Interface edits in a minibinder against a bacterial DUF3788 domain-containing protein

The binder covers a set of strands and adjoining loops on its target, a bacterial DUF3788 domain-containing protein. The strands present aromatic, aliphatic and basic side chains, while one loop carries a leucine, a histidine and an aspartate in succession. The binder is a helical protein of 88 residues. All structures and binding outcomes described here come from computation, not from experiment.

Target sequence: MNTPLPERIYREDPLPNMDEIREFIAQKEAVQAFDSLLDFLNENYNFEQEVSFGGKNYGVIIRYRKNGKTLVSILPEKGAFSVILIYGKKEVITFNAYRESFSSHFTTIFDQTPQLHDGKWMLIRVEDGSLLQELERMIMIKKAIKREKREATN

Starting binder sequence: PSEEFFKKRFEKSLKKLKKILKEEKGMSDEEIEEGTKGLIILAELDIKDFAKNGLSVPYFDQKLFFFNEMIIDGDYEELEKEVENALN

Each design is made from, and compared with, the working design, meaning the highest-ranked sequence so far. Edits always refer to binder positions.

The first design combines Q62F, K81E and E82H. In the starting binder, Gln62 in helix 3 hydrogen-bonds to the backbone of target Gly54 and Tyr58. In helix 4, Lys81 lies near the like-charged target Lys69, and Glu82 grazes target Asp118. The model finds this variant far more likely to bind, and it becomes the working design. In a shifted pose, Phe62 nestles among target Tyr58, Ile61, Ile84 and Trp121, and Glu81 forms a salt bridge with target Lys69. His82 meets target Ile86 and Trp121 and hydrogen-bonds to Asp118. Hydrophobic burial and better charge matching probably help, although their shares cannot be separated.

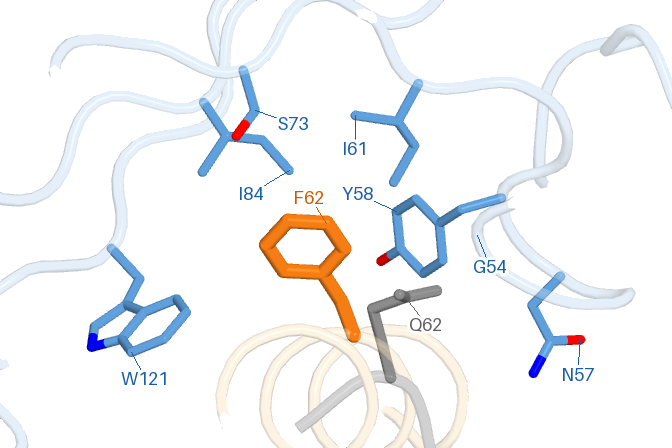
Q62F is shown with the old side chain in gray, the new one in orange, and target residues including Tyr58, Ile61, Ile84 and Trp121 in blue. These views use one predicted model apiece and draw its polar contacts as dashes; the text counts only contacts that most of the models share.

D49T and D75H replace two binder aspartates: Asp49 in helix 2 hydrogen-bonds to target His117, and Asp75 in a loop pairs with target Arg65. The design ranks better, and both edits are carried forward. Thr49 keeps the hydrogen bond, while His75 stays against target Gly68 but gives up the salt bridge. These contacts do not explain the gain.

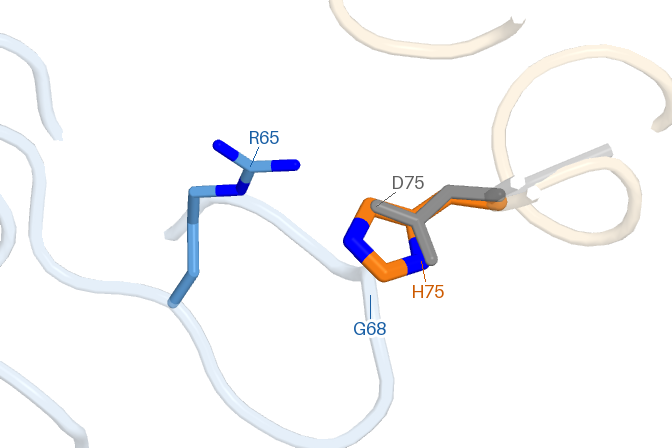
D75H is shown with target Arg65 and Gly68.

T49K and F50G alter helix 2, where Thr49 bonds to target His117 and Phe50 rests on target Leu116. The result is expected to be a much weaker binder and is set aside. Lys49 bonds to the backbone of target Gln115 instead, and Gly50 makes no lasting contact. Losing the ring probably loosens the hold on this target loop, and glycine may also destabilize the helix.

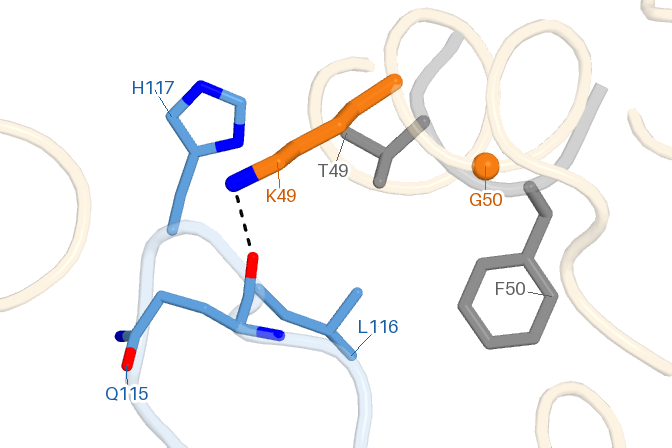
T49K and F50G are shown with target Gln115, Leu116 and His117.

The next design carries L42Y, Y59F and E69P. Binder Leu42 brushes target Asp118, Tyr59 lies against target Leu116 and Trp121, and Glu69 pairs with target Arg63. The combination is predicted to be severely damaging. The binder can no longer be placed reliably, so its new contacts are unknown. Proline is a plausible cause, since it removes a charge and may distort helix 3.

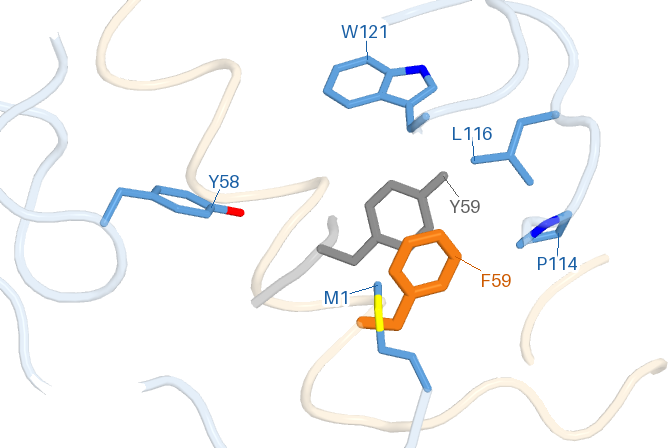
Y59F is shown with target Met1, Tyr58, Pro114, Leu116 and Trp121.

F62W, N85S and N88W change the ring in the target's hydrophobic patch and two residues near the binder's C-terminus. Asn85 touches target Asp118, and the backbone of Asn88 bonds to target Lys89. This design ranks far worse. Trp62 reaches target Leu75 but leaves Ile61, while Ser85 and Trp88 only skim the surface. The larger ring may fit poorly, or the looser C-terminus may be responsible.

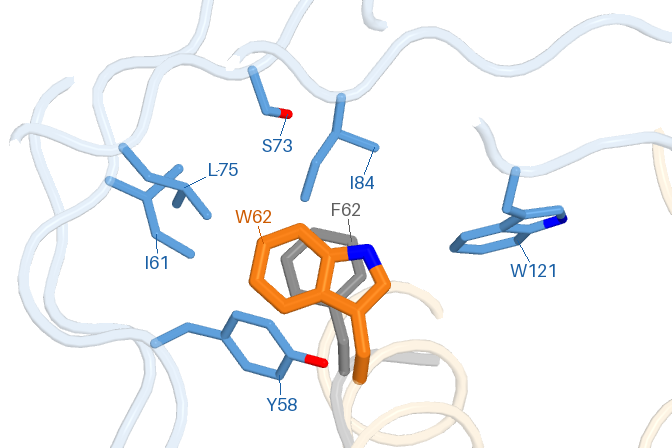
F62W is shown with target Tyr58, Ile61, Leu75, Ile84 and Trp121.

F62H and N85E again replace binder Phe62, in the hydrophobic patch, and Asn85, beside target Asp118. By the model, this design is less likely to bind. His62 retains target Tyr58 and Trp121 but loses Ile61 and Ile84, while Glu85 gains a salt bridge and hydrogen bonds with target Lys89. The added polar contacts apparently fail to offset the reduced hydrophobic packing.

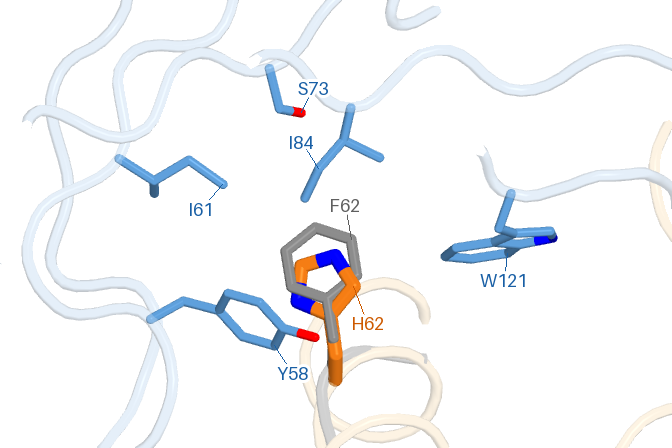
F62H is shown with target Tyr58, Ile61, Ile84 and Trp121.

T49H and H82N replace binder Thr49, which bonds to target His117, and binder His82, which contacts target Ile86, Asp118 and Trp121. A much weaker binder is expected. His49 touches target His117 without the hydrogen bond, whereas Asn82 keeps its bond to target Asp118 but loses the nonpolar contacts. Either loss could account for the drop.

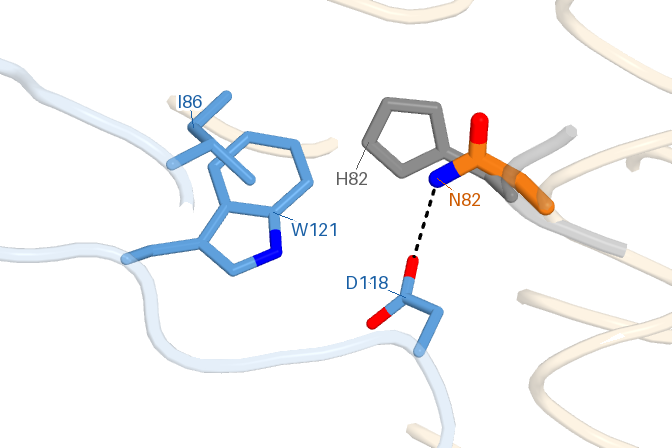
H82N is shown with target Ile86, Asp118 and Trp121.

Another design pairs K63T with A86L. Lys63 in helix 3 runs along target Leu116 and Trp121 and forms a salt bridge with Asp118, while Ala86 in helix 4 sits against target His117 and Asp118. The design ranks far worse, and no dependable binding arrangement emerges. Threonine cannot supply the salt bridge, and leucine may crowd the target loop.

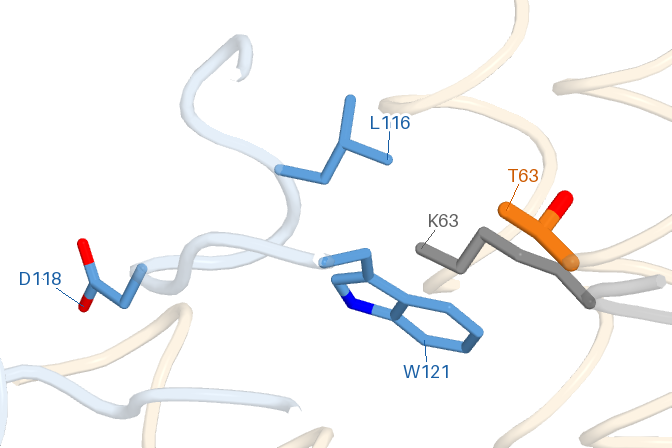
K63T is shown with target Leu116, Asp118 and Trp121.

P1L, Y59I and H82K are made together. Binder Pro1 has no persistent partner, Tyr59 contacts target Leu116 and Trp121, and His82 spans target Ile86, Asp118 and Trp121. The set is predicted to be damaging. Leu1 remains free, and Ile59 trades its packing for a backbone hydrogen bond to target Tyr58. Lys82 loses both target Trp121 and the hydrogen bond to Asp118. Withdrawing both rings from the target tryptophan may explain the decline.

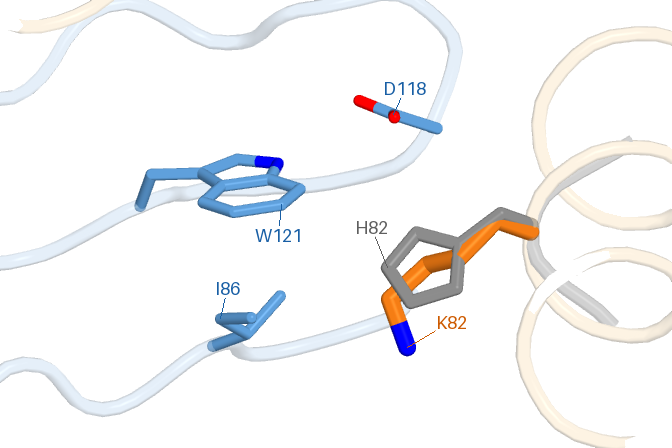
H82K is shown with target Ile86, Asp118 and Trp121.

F67L is a single edit in helix 3, where Phe67 leans on target Trp121. It is predicted to be advantageous and joins the working design. Leu67 keeps that contact, while binder Tyr59 leaves target Leu116 and bonds to the backbone of Trp121. Binder Phe65 gains target Tyr58 and binder Leu42 settles against target Asp118, although contacts with target Asn57 are lost. The smaller side chain probably lets its neighbors seat more favorably.

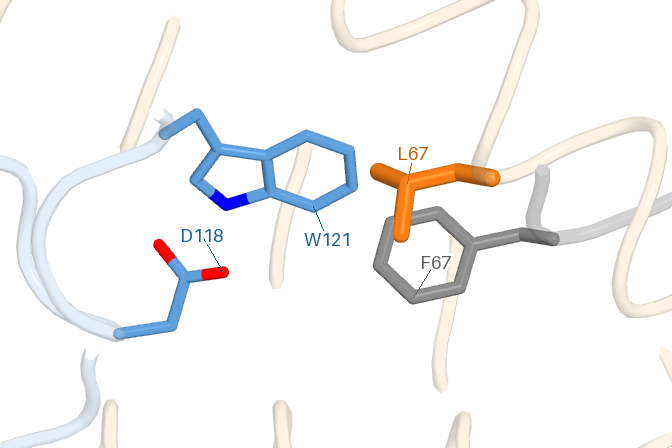
F67L is shown with target Asp118 and Trp121.

D46N and K63E change the charges around target Asp118, which lies near the like-charged binder Asp46 and pairs with binder Lys63. The model rates this design far less likely to bind. Asn46 gains hydrogen bonds to target Asp118 and the backbone of His117. Glu63 preserves the nonpolar contacts but places a negative charge beside the target aspartate, and this repulsion likely outweighs the new bonds.

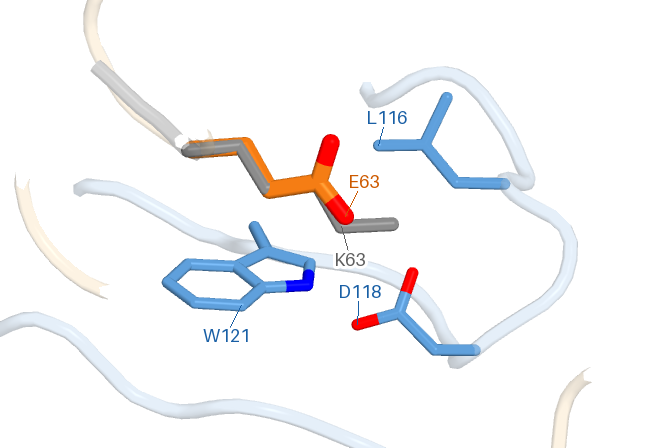
K63E is shown with target Leu116, Asp118 and Trp121.

L55M and F66S are combined with the reversion L67F. Binder Leu55, in a loop, touches target Pro114; Phe66 covers target Tyr58, Ile61, Ile84 and Trp121; and Leu67 meets the same tryptophan. The design ranks far worse. Met55 adds target Leu116, but Ser66 and Phe67 contact only target Trp121. Uncovering the hydrophobic patch is probably the main cost, compounded by undoing F67L.

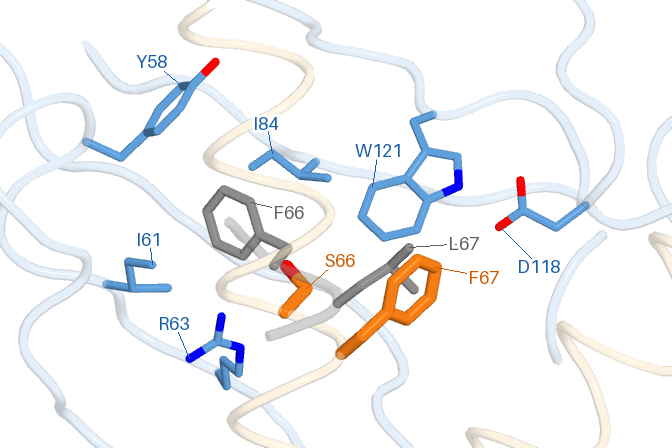
F66S and L67F are shown with target Tyr58, Ile61, Ile84 and Trp121.

E78D and A86L both lie in helix 4. Binder Glu78 pairs with target Arg65, touches Lys69 and hydrogen-bonds to Thr70, while binder Ala86 abuts target His117 and Asp118. This is expected to be a much weaker binder. Asp78 keeps only target Lys69, and Leu86 only target His117. Aspartate seems too short for the polar contacts, although A86L appears in both this and another poorly ranked design and may contribute.

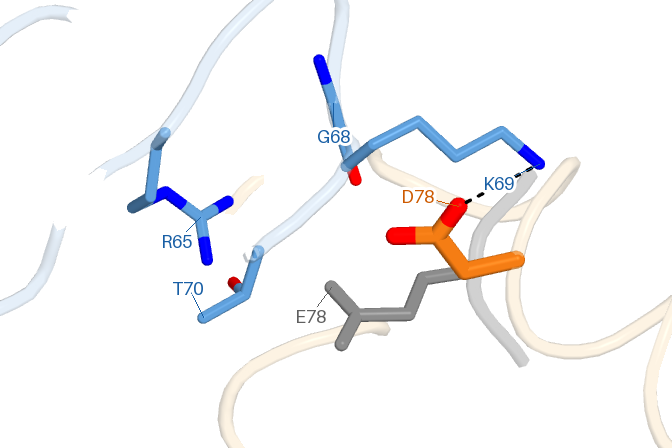
E78D is shown with target Arg65, Gly68, Lys69 and Thr70.

N85H and N88S replace binder Asn85, next to target Asp118, and binder Asn88, whose backbone bonds to target Lys89. The pair is predicted to be tolerated, ranking about level with the working design, which stays unchanged. Both contacts persist, plausibly because neither requires an asparagine side chain.

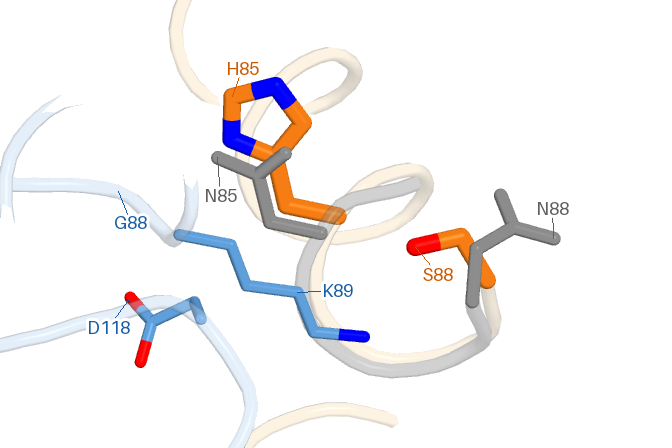
N85H and N88S are shown with target Gly88, Lys89 and Asp118.

G38L, Y59H and H75D span helix 2, helix 3 and the following loop. Binder Gly38 has no stable contact, Tyr59 meets target Met1, Pro114 and the backbone of Trp121, and His75 hydrogen-bonds to target Arg65. The design ranks about the same and is not adopted. Leu38 stays off the interface, His59 lies against target Pro114 and Trp121, and Asp75 restores its salt bridge with target Arg65 as binder Glu78 loses its own. These exchanges may roughly cancel.

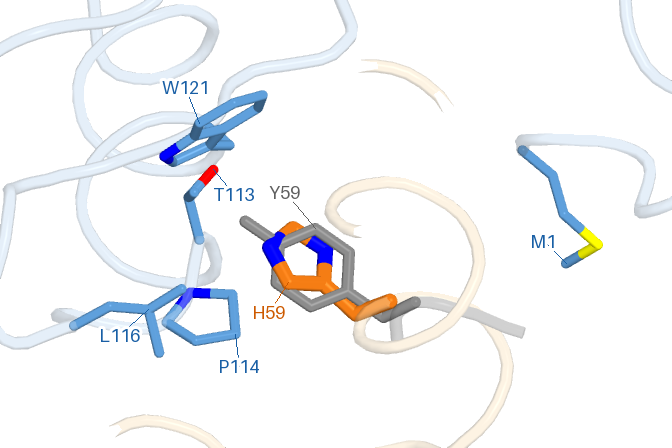
Y59H is shown with target Met1, Pro114, Leu116 and Trp121.

The best design overall carries D49T, Q62F, F67L, D75H, K81E and E82H. It ranks far better than the start, and its interface is predicted with confidence.

Final binder sequence: PSEEFFKKRFEKSLKKLKKILKEEKGMSDEEIEEGTKGLIILAELDIKTFAKNGLSVPYFDFKLFFLNEMIIDGHYEELEEHVENALN

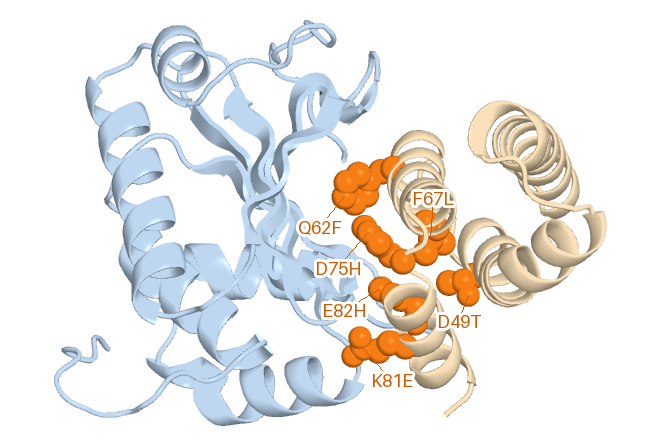
The final complex is shown with the target in pale blue, the binder in pale orange, and side chains that differ from the start as orange spheres.

The predictions favor a binder that covers the target's hydrophobic patch around Tyr58, Ile84 and Trp121 with Phe62 and Phe66, supported by the smaller Leu67. Along the target loop from Leu116 to Asp118, they favor a hydrogen-bonding Thr49, a hydrophobic Phe50, a positive Lys63, a small Ala86, and a His82 that both packs and hydrogen-bonds. Binder Glu78 and Glu81 supply long acidic side chains for target Arg65 and Lys69. Binder positions 38, 59, 75, 85 and 88 accept some variation.

Only F67L is tested alone, so the other preferences are inferred from grouped edits. With that caution, the predictions argue against tryptophan or polar residues at binder position 62, stripping the rings from 50, 66 or 82, removing the positive charge at 63, shortening 78, enlarging 86, and placing proline in helix 3.